A binder at this site on the HotDog ACOT-type domain-containing protein from Vagococcus faces a mixed chemical problem. The surface combines greasy valines and exposed backbone along a strand with neighbouring helices that carry both charged and nonpolar side chains. The binder here is a nanobody, numbered sequentially along its chain rather than by an antibody scheme. All structures are computed, and every statement about binding is a prediction from those models, not a measurement.

Target sequence: MQNEKKSKKFCRDSRTVQTHLVFPQDTNSHNTLYGGKLMSYIDSCAAITALRHTKKTVVTASTDRLNFLAPIPSNHALTLEAFVTGTGKKSMEIFVKVTGEDLFNNQRYLAATCFTTFVVVGDDLPSDYVIPEIKPETREEKLIAQNYQERKNNRLRDLTLEKEFLSDISLTSY

Starting nanobody: EVQLVESGGGVVQPGGSLRLSCVASRISISGRTIAWYRQTPGNQRDWLATISFSGLKTYADSVKGRFTVSRDNAKNTVYLQMNSLRPEDTALYYCRDFRLDYWGQGTLVTVSS

Computed backbone of the complex, before any changes:
């Protein structure tokens, strides 16, 4: 019988890397990848990482800090890399890095970064289930993981402020 | 108050279909993750389906293939299309935004012969 409450996993154990070519049907009138398509790639890449980490049914709860840093033109490639950067009891944070690549000029560039929060769901979840903790290894993993609690606290505070803000918004047209 | 309001429940025979609606007030459902749950008396709410901010759809095994979640941003509404309904689908159905801590009154679905 495994004691899941004490489990730890390396960030590399669930790391997911996906590479796509940017085709014209996925681009806007400026021949760059639609932001919506990029968000779809981010969500599904992070979902695989969450599934690998937990082996449980997971769903996306939210995203934050989505930075679109550079457009990705048609005929470029994009690579998404996702790994777990922090865990709570039944939630986890996943960082997704998106790099673009000009294949003909051998140039790579950072196109986007995103943090996503996933939660475990489902009827067959043991009542004492806890998401395994992470073991960062690389400098990048350690730097991002060490600020997890601050990012989590900010997300929780933002939810409180948003709730208060929205309760005060007028629905009356002027 | 920010709220999600469920509707579309009713009485249906086994094998029938219903479409539930989750209408948001004071917020846009565009770019939000919305989940459907159901509850029978004396039990916890069971997760059924989720549509993520990006449109990724996930289903519980008990409803996969029978239920479909969808979003209509123009109507600020998330739908749960329920096909091939069974008596065990009888429950109170709720929608939820994971960023907001709301449980509405729900909409009752009764599947009986």
């Amino acid at each position: 019988m495994q004691n899941e409450k004490k489990s730890k996993k390396f960030c590399r154990d669930s790391r997911t890397v996906q590479t796509h070519l940017v085709f014209p049907q996925d681009t806007n009138s400026h021949n760059t990848l639609y932001g919506g398509k990029l968000m779809s790639y981010i969500d599904s890449c992070a979902a695989i990482t969450a599934l690998r980490h937990t082996k449980k049914t997971v769903v996306t709860a939210s995203t934050d800090r989505l930075n679109f840093l550079a457009p990705i033109p048609s005929n470029h490639a994009l690579t998404l890399e996702a790994f777990v950067t922090g865990t709570g009891k039944k939630s986890m944070e996943i960082f997704v890095k998106v790099t673009g690549e000009d294949l003909f000029n051998n140039q790579r560039y950072l196109a986007a970064t995103c943090f996503t929060t996933f939660v475990v769901v489902g009827d067959d979840l043991p009542s004492d289930y806890v998401i395994p903790e992470i073991k960062p290894e690389t400098r990048e993993e350690k730097l991002i993981a060490q600020n997890y609690q601050e990012r989590k606290n900010n997300r929780l505070r933002d939810l409180t402020l948003e709730k208060e803000f929205l309760s005060d918004i007028s629905l009356t047209s002027y | 108050e920010v709220q999600l309001v469920e509707s579309g429940g009713g009485v249906v025979q086994p094998g029938g279909s219903l479409r539930l609606s989750c209408v948001a007030s004071r917020i846009s459902i565009s770019g939000r993750t919305i989940a459907w749950y159901r509850q029978t008396p004396g039990n916890q709410r069971d997760w059924l389906a989720t549509i993520s901010f990006s449109g990724l759809k996930t289903y519980a095994d008990s409803v996969k293939g029978r239920f479909t979640v969808s979003r209509d941003n123009a109507k600020n509404t998330v739908y749960l299309q329920m096909n091939s309904l069974r008596p065990e689908d009888t429950a109170l159905y709720y929608c939820r935004d994971f960023r907001l801590d709301y449980w509405g009154q729900g909409t009752l679905v009764t599947v009986s012969s």

Each candidate adds one mutation to the parent sequence, meaning the best design so far, and is compared with it.

## Candidate 1

The nanobody's T50, in CDR2, rests against V59 on the target strand. What does T50→S do?

Result: The mutation is predicted to boost binding, and this becomes the parent sequence. Serine still touches V59, so shedding a methyl group may ease a tight fit.

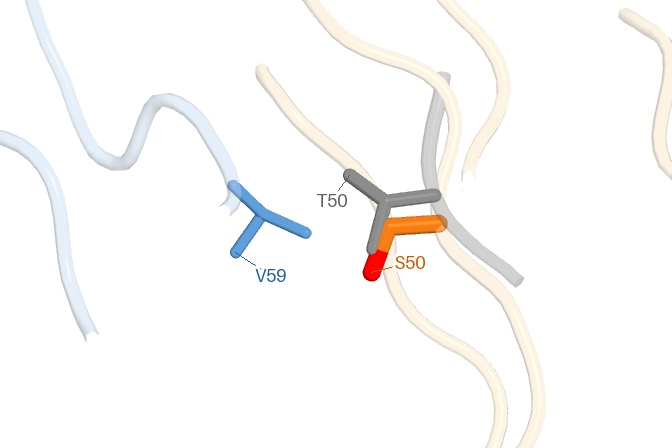
T50→S beside target V59, with the old side chain gray, the new one orange and target residues blue. Throughout, dashed lines are the polar contacts of just the one model drawn; only those that persist from model to model count as bonds in the text.

## Candidate 2

The ring of F53 in CDR2 lies against target M39, D43, T60 and T63. How does F53→G fare?

Result: Predicted binding falls sharply, and the model finds no reliable binding pose. Glycine probably leaves empty the space where the ring bridges helix and strand, and it may also loosen the loop.

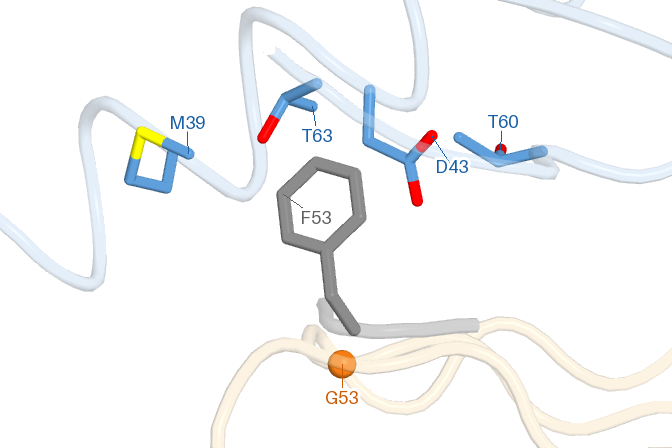
F53→G laid onto the parent's pose, with target M39, D43, T60 and T63.

## Candidate 3

S52 in CDR2 forms a hydrogen bond with target D43. What follows from S52→H?

Result: This is predicted to diminish binding greatly, and the nanobody's placement becomes uncertain. Histidine can donate a hydrogen bond, but its ring is likely too large to do so from where serine sits.

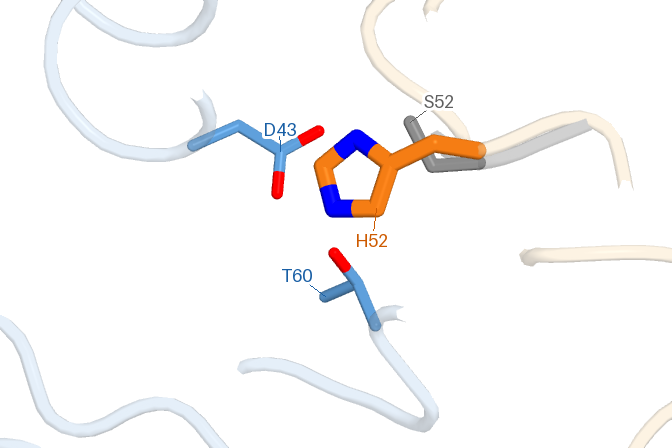
S52→H on the parent's pose, near target D43 and T60.

## Candidate 4

D101 in CDR3 only grazes target K163. Does D101→E change anything?

Result: Predicted binding stays about level, so the parent keeps D101. Glutamate also just brushes K163. The charge is the same, and the extra length seems to matter little at the rim of the interface.

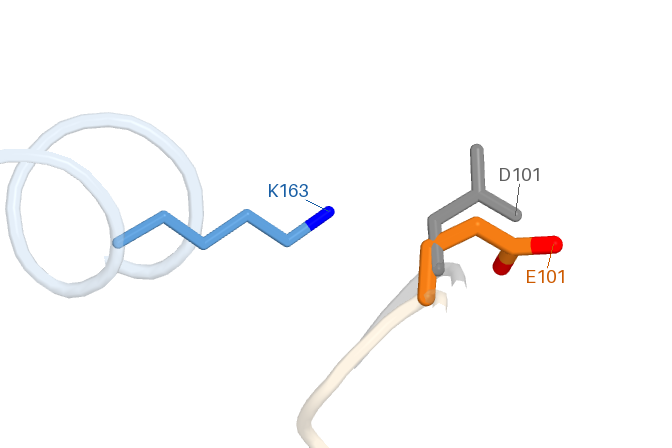
D101→E next to target K163.

## Candidate 5

The parent's S50 sits against target V59. What is the effect of S50→Y?

Result: Tyrosine is predicted to diminish binding severely, with no dependable pose for the complex. An aromatic ring could suit a valine chemically, but there is probably no room for one here.

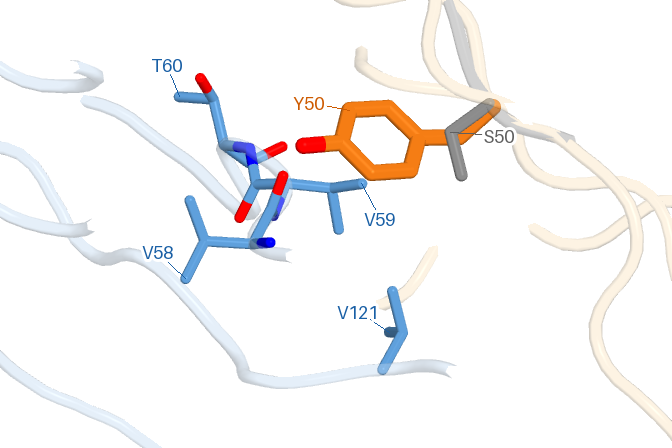
S50→Y overlaid on the parent's pose, with target V58, V59, T60 and V121.

## Candidate 6

S54 in CDR2 touches target S40 and D43 and hydrogen bonds to the latter. How does S54→R compare?

Result: A large loss of binding is predicted, and the model cannot settle on a pose. Although arginine complements the charge of D43, its long side chain likely crowds the helix that serine approaches so closely.

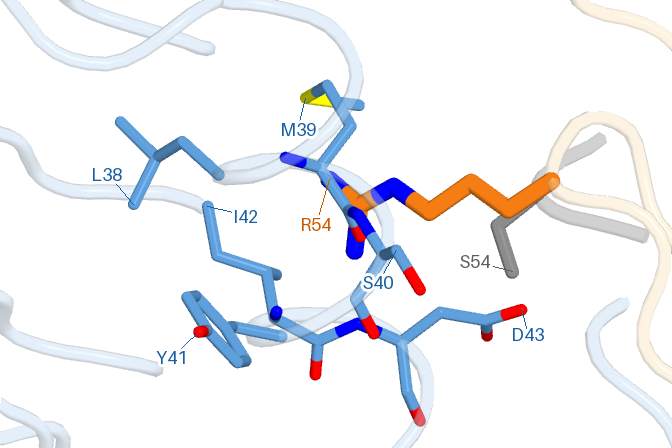
S54→R on the parent's pose, beside target residues L38 through D43.

## Candidate 7

L56 in CDR2 makes only glancing contact with target D43 and A47. What happens with L56→S?

Result: The mutation is predicted to diminish binding markedly. Serine still skims D43 but no longer reaches A47. Such faint contacts do not explain so large a loss, though leucine might support the loop or shield nearby hydrogen bonds from water.

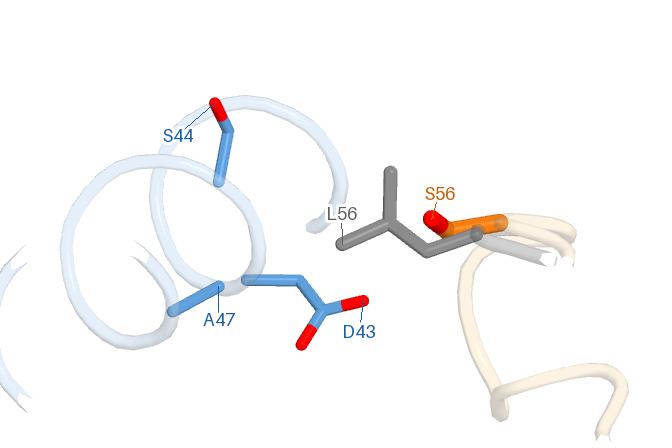
L56→S near target D43, S44 and A47.

## Candidate 8

S50 in the nanobody contacts the nonpolar target residue V59. How does S50→L turn out?

Result: Binding is predicted to drop steeply, and no trustworthy pose emerges. Leucine against valine is ordinarily a good hydrophobic pairing, so this outcome, like that of tyrosine, points to a shortage of space.

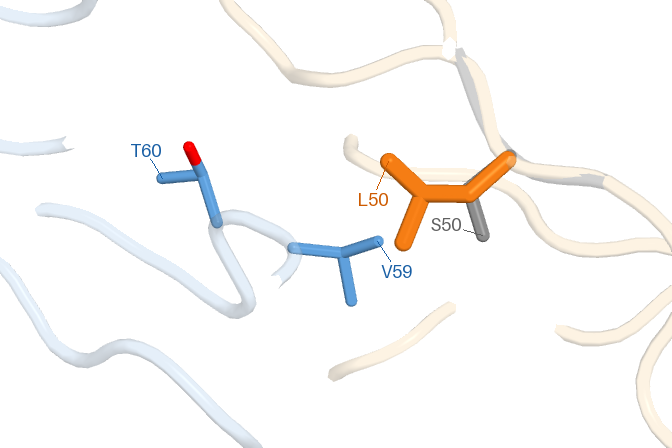
S50→L placed on the parent's pose, with target V59 and T60.

## Candidate 9

The hydroxyl of the nanobody's S52 bonds to the acidic target residue D43. What does S52→R bring?

Result: Arginine is predicted to diminish binding heavily, leaving the docking in doubt. A salt bridge needs suitable geometry as well as opposite charges, and this side chain probably overshoots the short gap that serine spans.

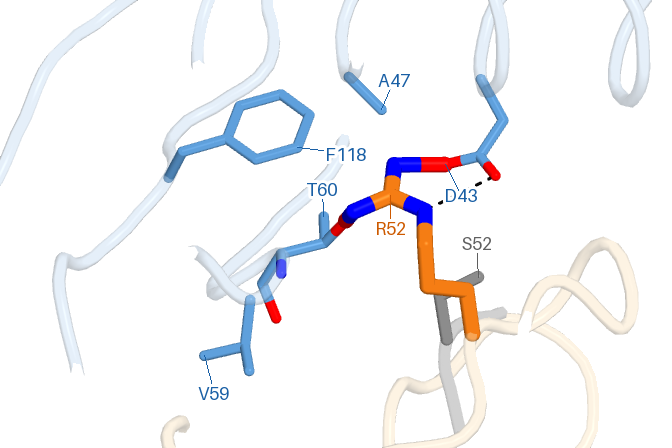
S52→R among target D43, A47, V59, T60 and F118.

## Candidate 10

L100 in CDR3 makes marginal contact with target K163. What comes of L100→E?

Result: Predicted binding is essentially unchanged, and the parent retains leucine. Glutamate lies against target L159 and K163 and gains a backbone hydrogen bond with K163, but it also sits near the like-charged E162. The gains and the repulsion may cancel.

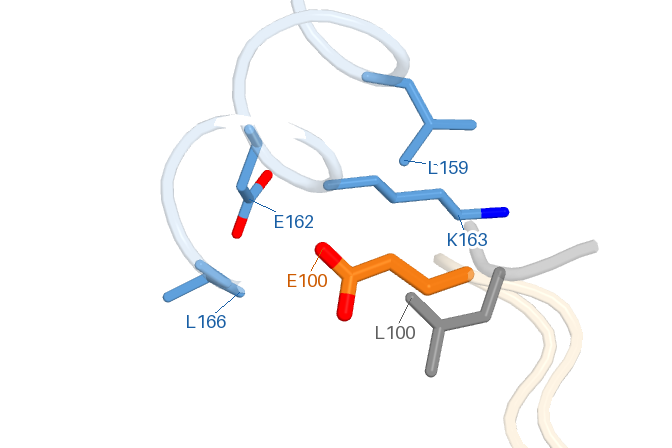
L100→E with target L159, E162, K163 and L166.

## Candidate 11

The nanobody's S50 presents a small polar side chain to target V59. How does S50→A fare?

Result: Alanine is predicted to boost binding and is carried into the new parent sequence. It keeps the V59 contact, while the nanobody's T58 loses its own contact with that valine. A lone methyl group plausibly fits this cramped, greasy spot without the cost of burying a hydroxyl.

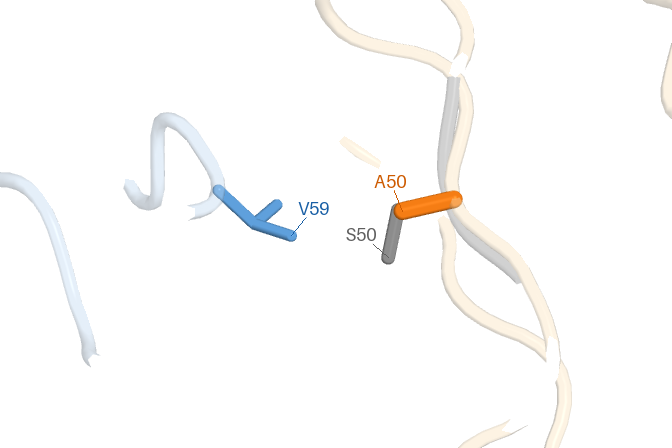
S50→A against target V59.

## Candidate 12

T33 in CDR1 rests on target T60 and hydrogen bonds to its backbone. What does T33→N do?

Result: The change is predicted to diminish binding substantially. Asparagine touches T60 and A61, and its hydrogen bond goes to the backbone of A61 instead. The nanobody's T58 also regains contact with target V59. Having more contacts does not help, perhaps because threonine's particular bond to T60 aligns the nanobody with the strand.

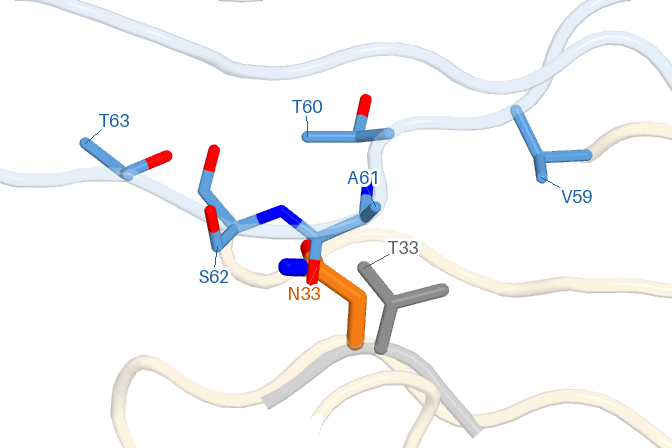
T33→N along target V59, T60, A61, S62 and T63.

## Candidate 13

R99 in CDR3 contacts target S62 and L159 and forms a salt bridge with E162. What is the outcome of R99→S?

Result: Predicted binding holds roughly steady, and R99 stays in the parent. Serine loses the salt bridge and only brushes target A61 and L159. Meanwhile the nanobody's L100 settles against target E162, K163 and L166, which may make up the difference.

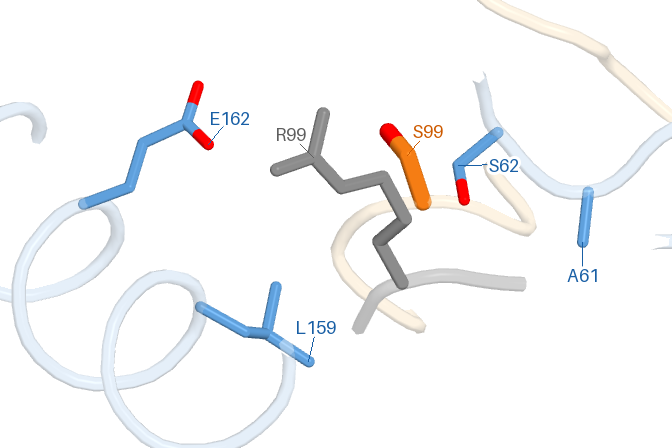
R99→S with target A61, S62, L159 and E162.

## Candidate 14

The nanobody's S54 lies against target S40 and D43, sharing a hydrogen bond with D43. What follows from S54→K?

Result: Lysine is predicted to diminish binding drastically, and the complex has no convincing pose. It is slimmer than arginine yet fares similarly, suggesting that a positive charge cannot replace a short, well-placed hydroxyl.

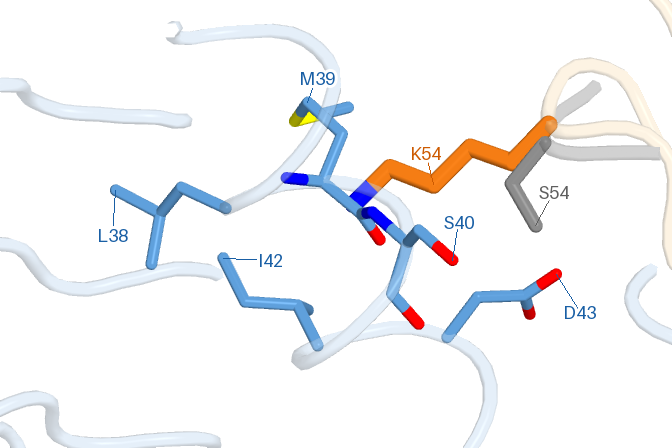
S54→K laid onto the parent's pose, with target L38, M39, S40, I42 and D43.

## Candidate 15

The nanobody's T33 meets target T60 through both close packing and a hydrogen bond to its backbone. How does T33→W compare?

Result: A major decline in binding is predicted, with no reliable docking. Tryptophan removes the hydroxyl and likely pushes the nanobody away from the strand with its bulky double ring.

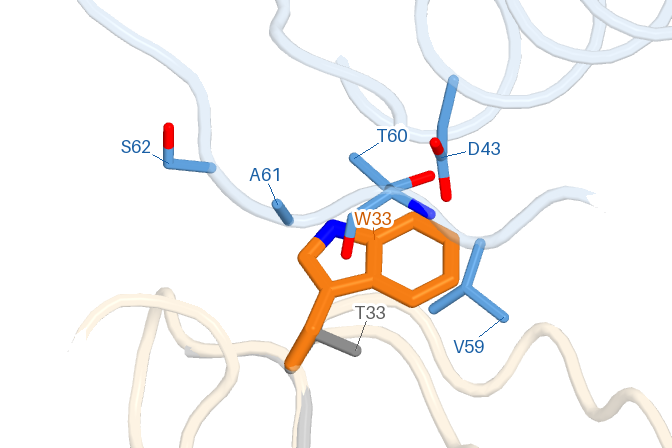
T33→W on the parent's pose, near target D43, V59, T60, A61 and S62.

## Candidate 16

T33 is a branched nanobody residue whose hydroxyl bonds to the backbone of target T60. What happens with T33→I?

Result: Isoleucine is predicted to diminish binding strongly, and the pose is unresolved. It keeps threonine's branching but is somewhat larger and has no hydroxyl. Together with asparagine and tryptophan, it suggests that the position needs both compact size and the bond to T60.

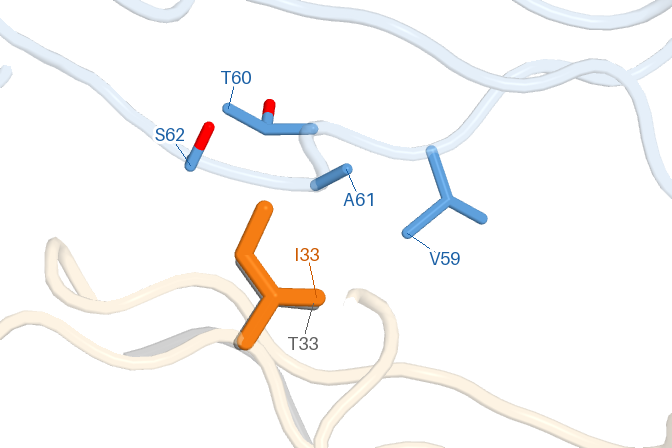
T33→I overlaid on the parent's pose, with target V59, T60, A61 and S62.

## Candidate 17

R32 in CDR1 forms a salt bridge with target E162. What is the effect of R32→Q?

Result: The mutation is predicted to boost binding and joins the parent sequence. Glutamine makes no lasting target contact, and the nanobody's R99 loses its contact with target L159, so the contacts do not account for the gain. One possibility is that two arginines compete for E162 and repel each other.

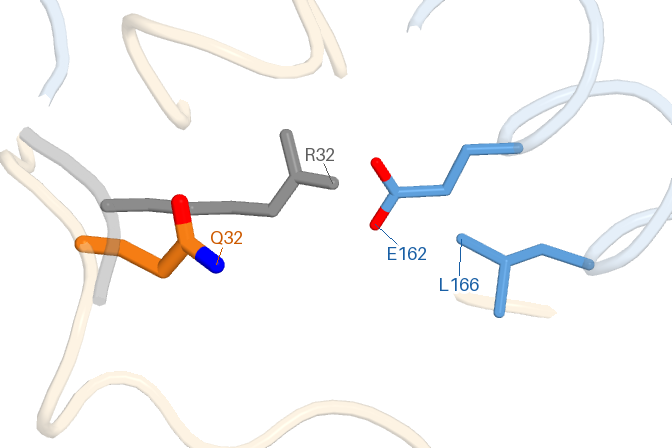
R32→Q near target E162 and L166.

## Candidate 18

S52 in the nanobody donates a hydrogen bond to target D43. How does S52→Y turn out?

Result: Predicted binding is much weaker, and the model offers no credible pose. Tyrosine has a hydroxyl too, but carries it at the far end of a ring. As with histidine and arginine, size is the likely obstacle.

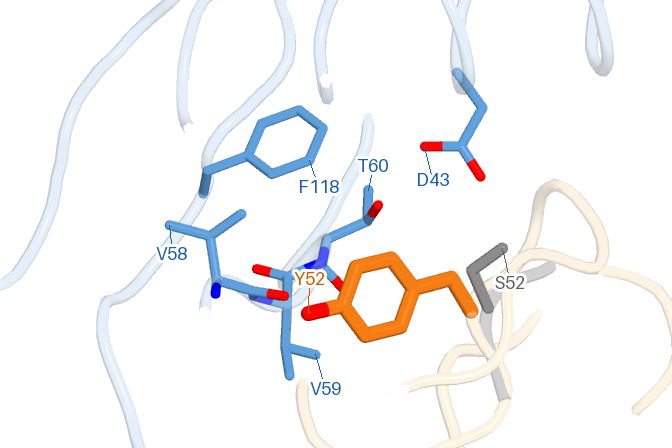
S52→Y on the parent's pose, with target D43, V58, V59, T60 and F118.

## What this target wants

The best design overall is candidate 17, which differs from the start by R32→Q/T50→A. It is predicted to bind far better than the starting nanobody, and its interface is modelled with confidence.

Final nanobody: EVQLVESGGGVVQPGGSLRLSCVASRISISGQTIAWYRQTPGNQRDWLAAISFSGLKTYADSVKGRFTVSRDNAKNTVYLQMNSLRPEDTALYYCRDFRLDYWGQGTLVTVSS

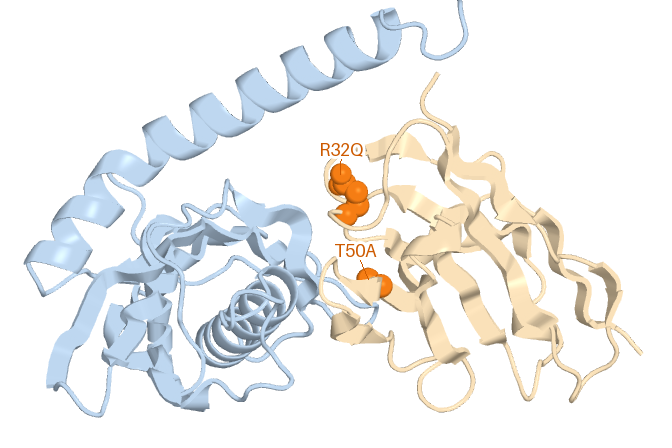
The whole final complex, with the target pale blue, the nanobody pale orange and the side chains that differ from the start as orange spheres.

The predictions favor a close fit to the target strand at V59 and T60 and to the helix bearing D43. On the nanobody, that means a very small side chain at position 50, with alanine the best of those tried, and threonine at 33 to bond with the target's T60 backbone. Serines at 52 and 54 supply short hydrogen bonds to target D43, while F53 between them provides a broad nonpolar face. L56 is also worth keeping, although its role is unclear.

The nanobody's W47 and F98 cover the target's valine patch, which includes V59, V119 and V121, and its V2 and L100 meet target L166. Of these, only L100 is varied, so the importance of the others is inferred from contacts alone.

The target helix carrying E162 and K163 appears more forgiving. Individual mutations at nanobody positions 99, 100 and 101 leave predicted binding about the same, and neutral glutamine is favored over arginine at 32.

Above all, the predictions argue against larger side chains at nanobody positions 33, 50, 52 and 54, even when a positive charge or a greasy group looks complementary, and against stripping F53 to glycine or L56 to serine.